# A nanobody at the surface of a DUF736 protein

The target is a DUF736 family protein from Rhizobiaceae.

Target sequence: MATTIATLTQKTDGSLEGVFATIRVNAPIAIVPNASKASEEAPDYRVIHRKTGFEIGAAWNRIARQTGEEYLSVKLEAPEIGVIFGNLAPAPGGDPNRKVILWNNPA

Starting nanobody, numbered sequentially along the chain: QVQLVESGGGLVQAEGSLRLSCLVSGDTFSPAIAGWYRQAPGKQREFVARIIGDGSINYADSVRGRFTISKDNSKKTLYLQMGSLQPEDTAVYYCRLSFFNVYWGQGTQVTVSS

The two are predicted to dock like this:
């Protein structure tokens, strides 16, 4: 069972908005396109803390090597949370606009 | 709202060339996974080519060396340059964009005569 650390809804402008929530932290966040991508290594998306405007993470479109499946890899980084990795996934319930971030727990 | 419009299909003789275009509306084009798929009559839709977020490009084995995928972010346009066309390349060609969700165009017909 994977741990959900954020719940998000896709907005009409294409961004995702929602809440990052763990035991210690409950923060409003958005995932927005990185329109000013300077290089191919730059992230595809930025993660923004909605109340302050601070960038607290990034995301990349990936293809799983073994299955060919597309997924979005998410990295969150801030003094309050350290470094957290996760993947974007559909939320339960079948609504295509609702997404979750699942914690990618390192081994 | 994301909309994809393909163009550039048509009838061409074997060994000929065509260039397909896919115009993408909205702000989602640059970060998305963008690609081309095709479907021949009576067959399943199959992967042709894609550009991934890190700039890498994948081709199906059947088109490698003959087709070239590219994009122009300023024009929000995905391209497929098809060369050395054969009758087996006859299909409806679809533009596909993956940006949190998957989006498809309406398709453009390519017919290669012998």
């Amino acid at each position: 069972m994977a741990t959900t650390i954020a719940t998000l809804t896709q907005k009409t402008d294409g961004s995702l908005e929602g809440v990052f929530a763990t035991i210690r932290v409950n923060a409003p966040i958005a995932i927005v396109p990185n329109a000013s991508k300077a290089s191919e290594e730059a992230p595809d998306y930025r993660v923004i803390h909605r109340k302050t405007g601070f960038e607290i993470g990034a995301a990349w479109n990936r293809i799983a090597r073994q299955t060919g499946e597309e997924y979005l890899s998410v990295k969150l980084e801030a003094p309050e949370i350290g470094v957290i990795f996760g993947n974007l996934a559909p939320a339960p319930g079948g609504d295509p606009n609702r997404k979750v971030i699942l914690w990618n727990n390192p081994a | 709202q994301v909309q994809l419009v393909e163009s550039g299909g048509g009838l061409v003789q074997a060994e000929g060339s065509l260039r397909l275009s896919c115009l993408v509306s909205g702000d989602t084009f640059s970060p998305a996974i963008a690609g081309w798929y095709r479907q021949a009559p009576g067959k399943q839709r199959e992967f042709v080519a894609r550009i991934i977020g890190d700039g890498s490009i994948n081709y199906a084995d059947s088109v490698r060396g003959r087709f070239t995928i590219s994009k122009d972010n300023s024009k929000k346009t995905l391209y497929l340059q098809m060369g050395s066309l054969q009758p087996e390349d006859t299909a409806v060609y679809y533009c596909r964009l993956s940006f949190f969700n998957v989006y498809w165009g309406q398709g453009t017909q390519v017919t290669v005569s012998s």

All structures and binding effects described here come from prediction, and none has been measured.

## The CDR3 loop

Design 1 makes the change Phe100Tyr in the binder's CDR3. The phenylalanine lies among target Gln10, Ser15, Leu16, Ile31, Tyr45, Leu72 and Leu88, and its backbone hydrogen-bonds to target Lys99. The change is predicted to be harmful and yields no reliable pose. This leucine-rich pocket probably has neither room nor a partner for a hydroxyl group.

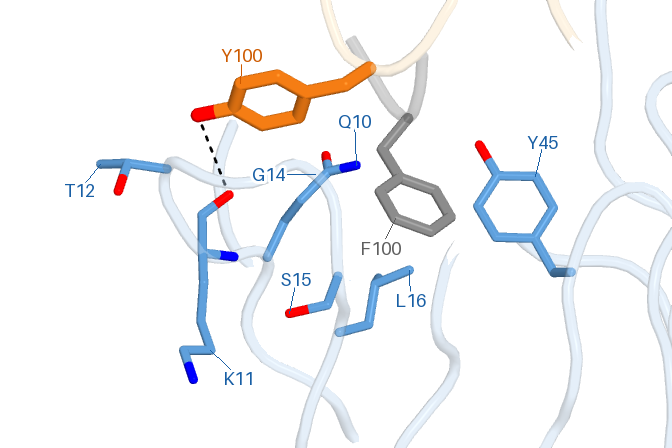
Phe100Tyr near target Gln10, Leu16 and Tyr45, with the old side chain gray, the new one orange and target residues blue. Throughout, dashed lines are the polar contacts of just the one model drawn; only those that persist from model to model count as bonds in the text.

Design 2, again built on the starting nanobody, tries Asn101Asp. The asparagine hydrogen-bonds to target Gln10, Lys99 and the backbone of Pro96. The prediction is harmful, with the binding mode left uncertain. Aspartate might seem suited to a nearby lysine, but it cannot donate hydrogen bonds, and its charge may be costly beside a backbone carbonyl.

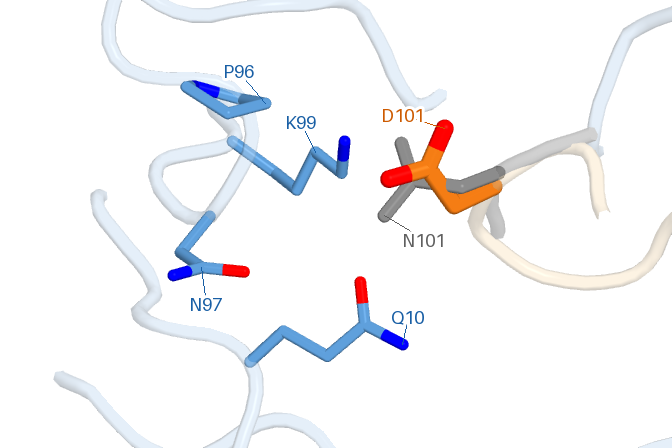
Asn101Asp with target Gln10, Pro96 and Lys99.

## CDR1 and CDR2

Pro31Lys, in design 3, replaces a CDR1 proline that rests on target Pro33, Asp44 and Tyr45 and makes a backbone hydrogen bond to Asn61. It is predicted to be harmful, and no dependable pose emerges. Despite the nearby aspartate, a long, charged chain may fit poorly here, close to target Lys37.

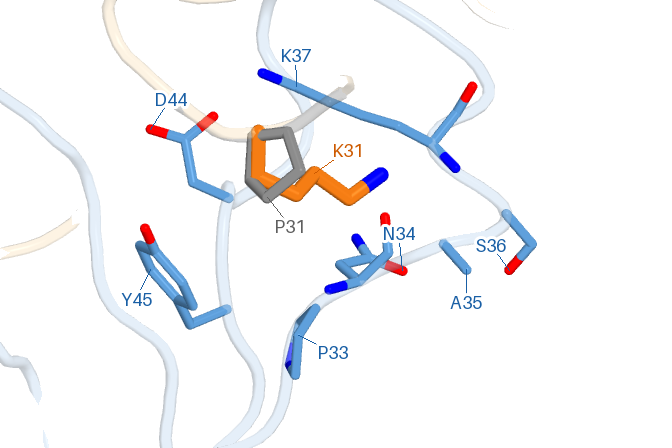
Pro31Lys, overlaid on the earlier pose, with target Pro33, Lys37, Asp44 and Tyr45.

Design 4 carries Ile33Tyr, at a CDR1 residue that lies against target Asn61 and Glu70. The change is expected to be harmful. The model cannot place this variant with confidence, perhaps because the ring needs more space than the isoleucine leaves.

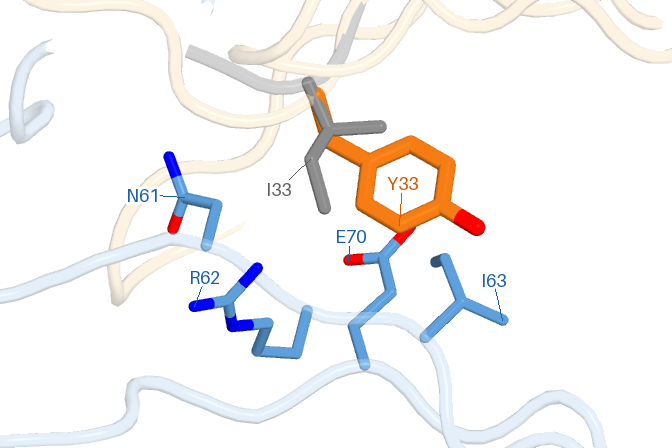
Ile33Tyr, overlaid on the earlier pose, with target Asn61, Ile63 and Glu70.

In design 5, Asp54Thr alters a CDR2 residue that only grazes target Glu40. This is predicted to be harmless but brings no gain, so it is not kept. Threonine leans on target Lys37, while binder Gly53 loses its backbone hydrogen bond to that lysine, and the two effects may cancel.

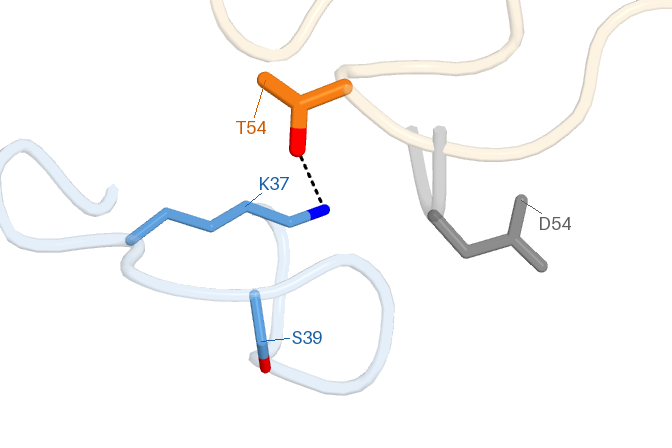
Asp54Thr near target Lys37 and Ser39, with the old binder overlaid on the new pose.

Design 6 introduces Ile52Met in CDR2, where the isoleucine touches target Ile63. Predicted to be helpful, it becomes the running best. Methionine extends along target Asn61, Arg62 and Ile63, although binder Pro31 loses contact with target Tyr45, and binder Phe99 with target Gly14. A longer, flexible side chain seems to follow this strand better than a branched one.

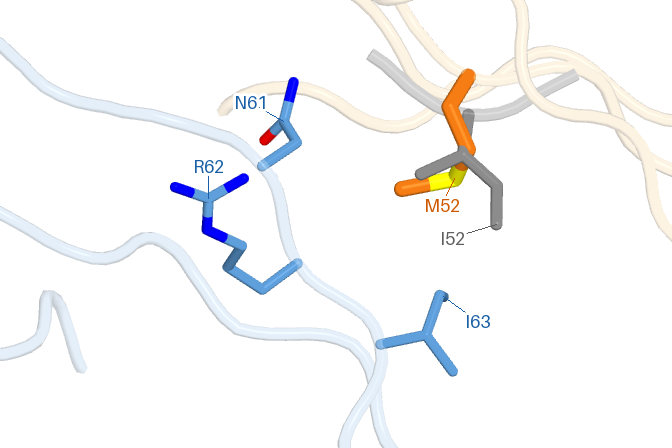
Ile52Met with target Asn61, Arg62 and Ile63.

## The pocket and its rim

Design 7 applies Phe100Tyr to the Met52 nanobody, whose phenylalanine occupies the pocket around target Leu16, Leu72 and Leu88. The change is predicted to be very harmful. No credible pose results, again suggesting that the hydroxyl is unwelcome.

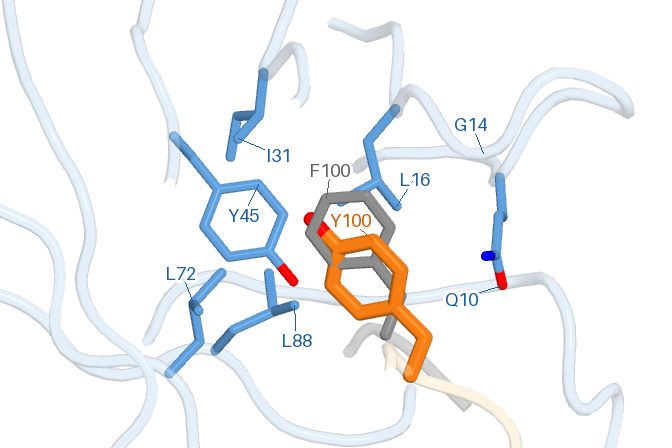
Phe100Tyr among target Leu16, Ile31, Tyr45, Leu72 and Leu88.

Thr28Leu, in design 8, changes a CDR1 threonine that sits against target Pro33. The computed effect is harmful. Leucine keeps that contact, binder Ser30 gains a hydrogen bond to the backbone of target Ala35, and binder Phe100 reaches target Gly14. However, Phe100 loses target Ser15, Ile31 and its bond to Lys99, so a change at the edge may be unseating the pocket ring.

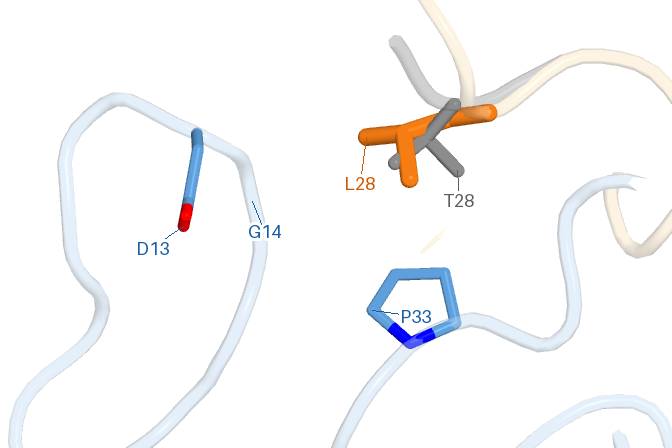
Thr28Leu with target Asp13, Gly14 and Pro33.

Design 9 makes Phe99Val in CDR3. In the running best, this phenylalanine contacts target Tyr45 and also bonds to it through the backbone. The change is predicted to be helpful and joins Met52 in the new running best. Valine still touches Tyr45, but without the hydrogen bond. The contacts do not explain the gain, though a smaller, branched residue may suit the loop's shape.

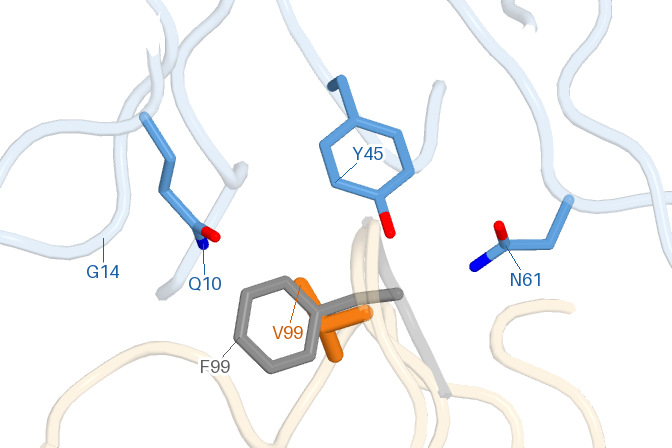
Phe99Val with target Gln10, Gly14, Tyr45 and Asn61.

Design 10 tests Phe100Tyr beside the new valine. Here the phenylalanine contacts target Leu16, Ile31, Tyr45, Leu72 and Leu88 and has its backbone bond to Lys99. The prediction is very harmful, with no trustworthy pose. Shrinking the neighbor apparently does nothing to accommodate the hydroxyl.

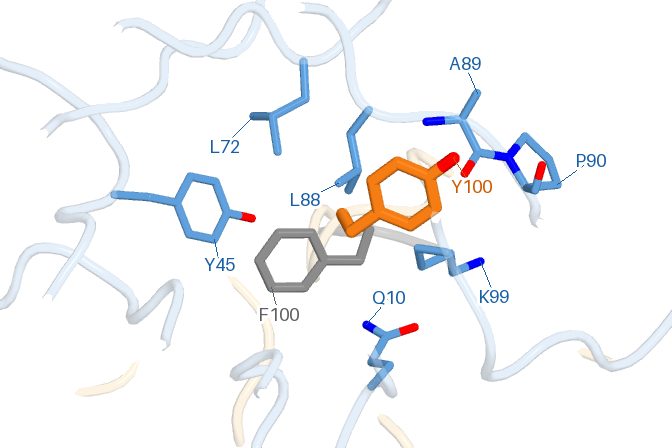
Phe100Tyr with target Tyr45, Leu72, Leu88 and Lys99.

## Around target Lys37 and Asp44

Gly53Arg, in design 11, adds a side chain to the CDR2 glycine whose backbone hydrogen-bonds to target Lys37. It is predicted to be very harmful, and the complex has no well-defined pose. Arginine may crowd the interface or be repelled by the lysine.

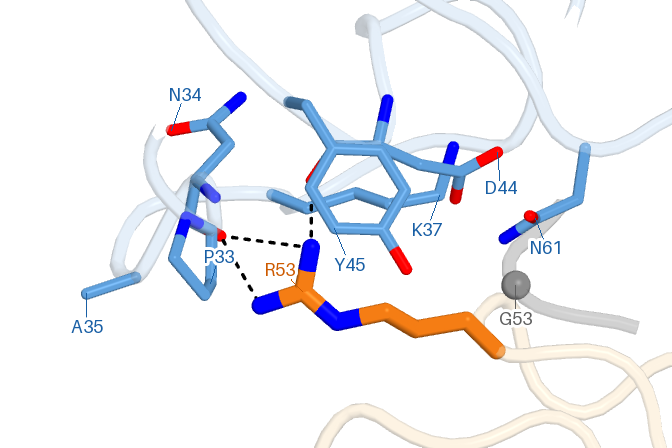
Gly53Arg with target Lys37, Asp44, Tyr45 and Asn61.

Design 12 puts the opposite charge on that same Lys37-bonded glycine with Gly53Asp. This too is expected to be very harmful and leaves the pose unresolved. Since both charges fare badly, the likelier explanation is a lack of space or a backbone shape that favors glycine.

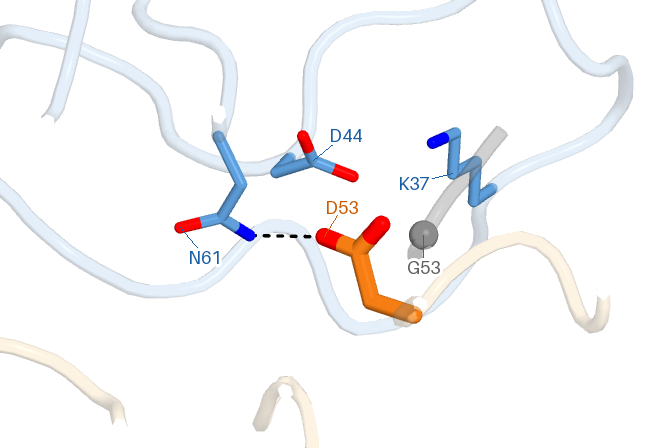
Gly53Asp with target Lys37, Asp44 and Asn61.

Design 13 tries Pro31Leu, where the binder's proline touches target Pro33 and Asp44 and bonds through its backbone to Asn61. The predicted effect is very harmful, without a convincing pose. Leucine is uncharged, so charge alone is unlikely to account for this position's sensitivity, and shape may matter more.

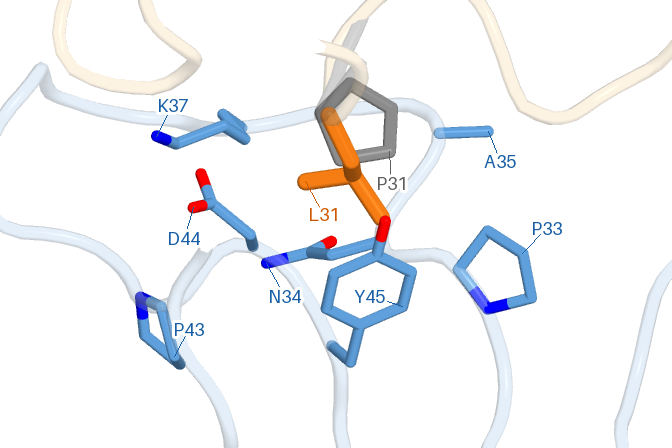
Pro31Leu, overlaid on the earlier pose, with target Pro33, Lys37, Asp44 and Tyr45.

## Along the target's strands

In design 14, Ser98Tyr replaces a CDR3 serine that hydrogen-bonds to target Glu70. The change is predicted to be very helpful, and the running best now carries Met52, Tyr98 and Val99. Tyrosine lies against target Asn61, Glu70 and Tyr71 and hydrogen-bonds to the backbone of Leu72. Binder Ile33 also gains target Ile63, while binder Gly53 lets go of target Lys37. The ring probably fills space that serine left empty, and here a hydroxyl can find a partner.

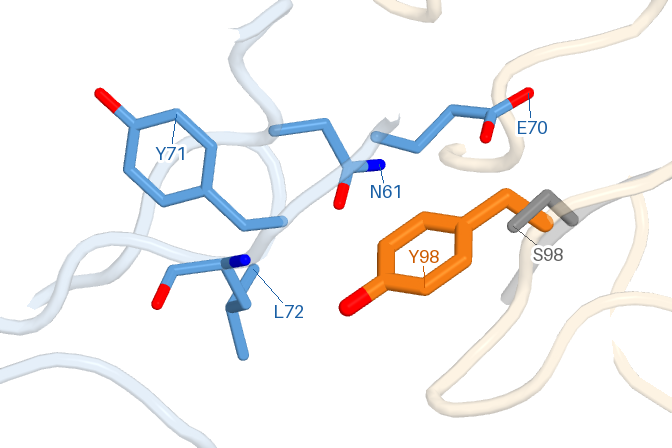
Ser98Tyr with target Asn61, Glu70, Tyr71 and Leu72.

Design 15 makes Asn101Ser, at the binder asparagine bonded to target Gln10, Lys99 and the Pro96 backbone. The change is predicted to be harmless, with no advantage, and asparagine stays. Serine retains only the bond to Lys99. The other bonds thus seem dispensable in this background, and aspartate's earlier penalty may owe more to its charge.

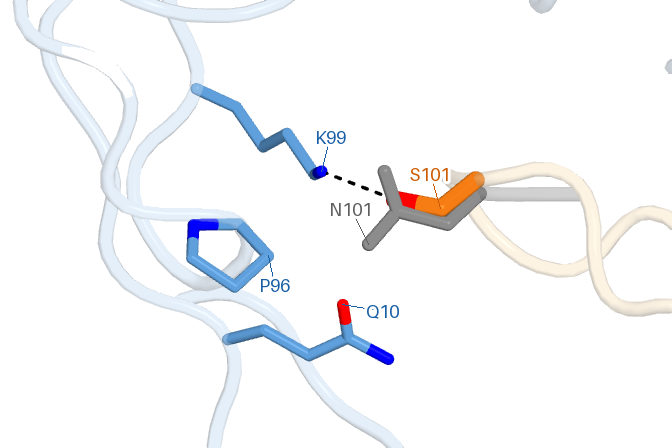
Asn101Ser with target Gln10, Pro96 and Lys99.

Pro31Ile is design 16. The binder's proline now rests on target Asp44 and Tyr45, with its backbone bond to Asn61. Predicted to be harmless but no better, the change is set aside. Isoleucine keeps these contacts and adds target Pro33 and Lys37. Binder Ser30 bonds to the target's Ala35 backbone and binder Val99 meets target Tyr45, while binder Phe100 loses target Gln10. Branching close to the backbone may fit where lysine and leucine do not, though Tyr98, absent from those designs, could also explain the tolerance.

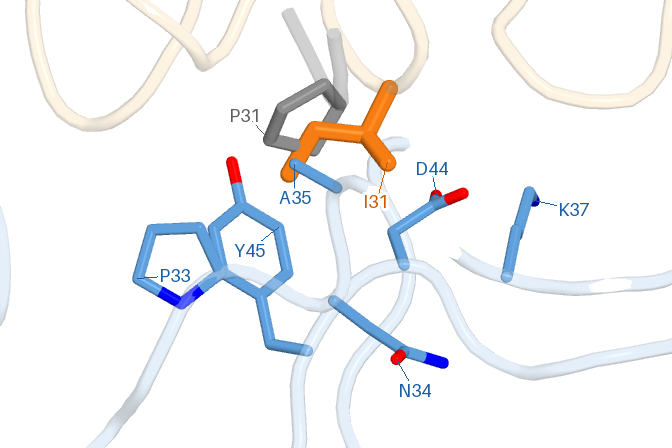
Pro31Ile with target Pro33, Lys37, Asp44 and Tyr45.

Design 17 reverses a charge with Arg96Asp, at the CDR3 arginine that forms a salt bridge with target Glu70. This is predicted to be very harmful, and no reliable pose is found. An attraction is presumably replaced by repulsion between carboxylates.

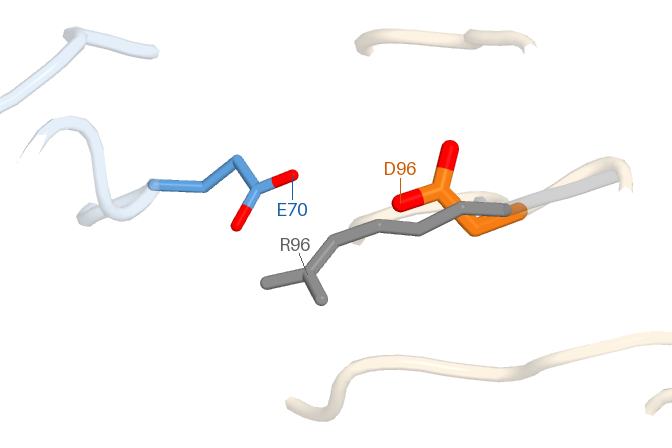
Arg96Asp, overlaid on the earlier pose, with target Glu70.

Design 18 makes Val99Ile, where the binder's valine only brushes target Gln10 and Tyr45. The computed effect is harmless, without improvement, so valine remains. Isoleucine contacts target Pro33 and Tyr45. Binder Phe100 gains target Pro33 but loses Gln10, and binder Pro31 loses target Tyr45. Contacts seem to be traded with little net effect.

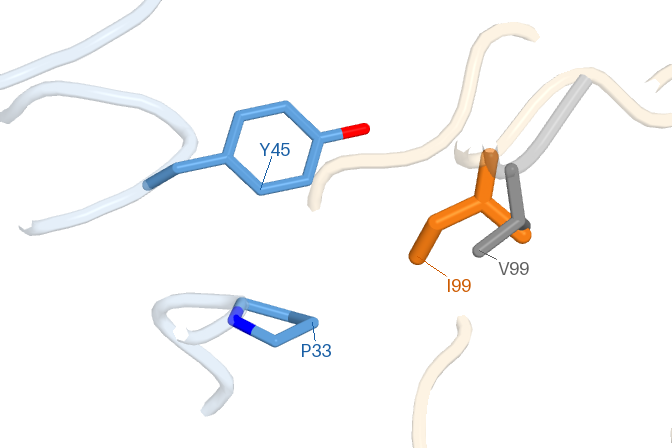
Val99Ile with target Pro33 and Tyr45.

## What the target favors

The overall best is design 14, which combines Ile52Met, Ser98Tyr and Phe99Val. It has a confidently modelled interface and is predicted to bind far better than the starting nanobody.

Final sequence: QVQLVESGGGLVQAEGSLRLSCLVSGDTFSPAIAGWYRQAPGKQREFVARIMGDGSINYADSVRGRFTISKDNSKKTLYLQMGSLQPEDTAVYYCRLYVFNVYWGQGTQVTVSS

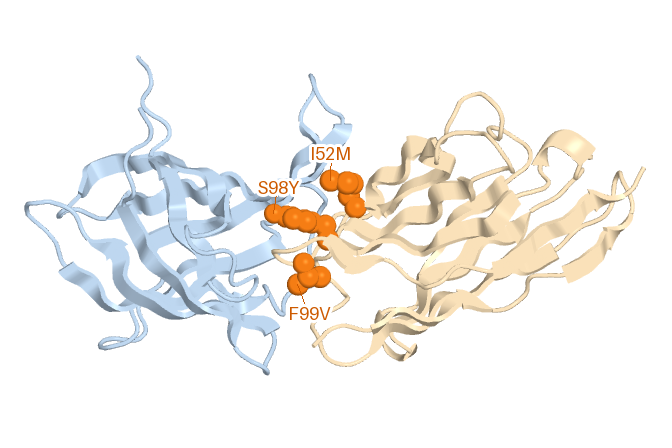
The final complex, with the target pale blue, the binder pale orange and side chains that differ from the start as orange spheres.

The predictions favor an interface carried by the binder's CDR3. Position 100 wants phenylalanine in the pocket lined by target Leu16, Ile31, Tyr45, Leu72 and Leu88. Position 98 wants a tyrosine that reaches the target's Leu72 backbone, and position 96 a positive charge facing target Glu70. Valine or isoleucine suits position 99, and a neutral hydrogen-bonding residue, asparagine or serine, suits 101.

In the binder's other loops, the predictions favor methionine at 52 along the target's Ile63 strand, glycine at 53, isoleucine at 33 and threonine at 28. Position 31 takes proline or, at least alongside Tyr98, isoleucine, and 54 accepts aspartate or threonine. The predictions argue against tyrosine at 100 or 33, aspartate at 96 or 101, either charge at 53, leucine at 28, and lysine or leucine at 31.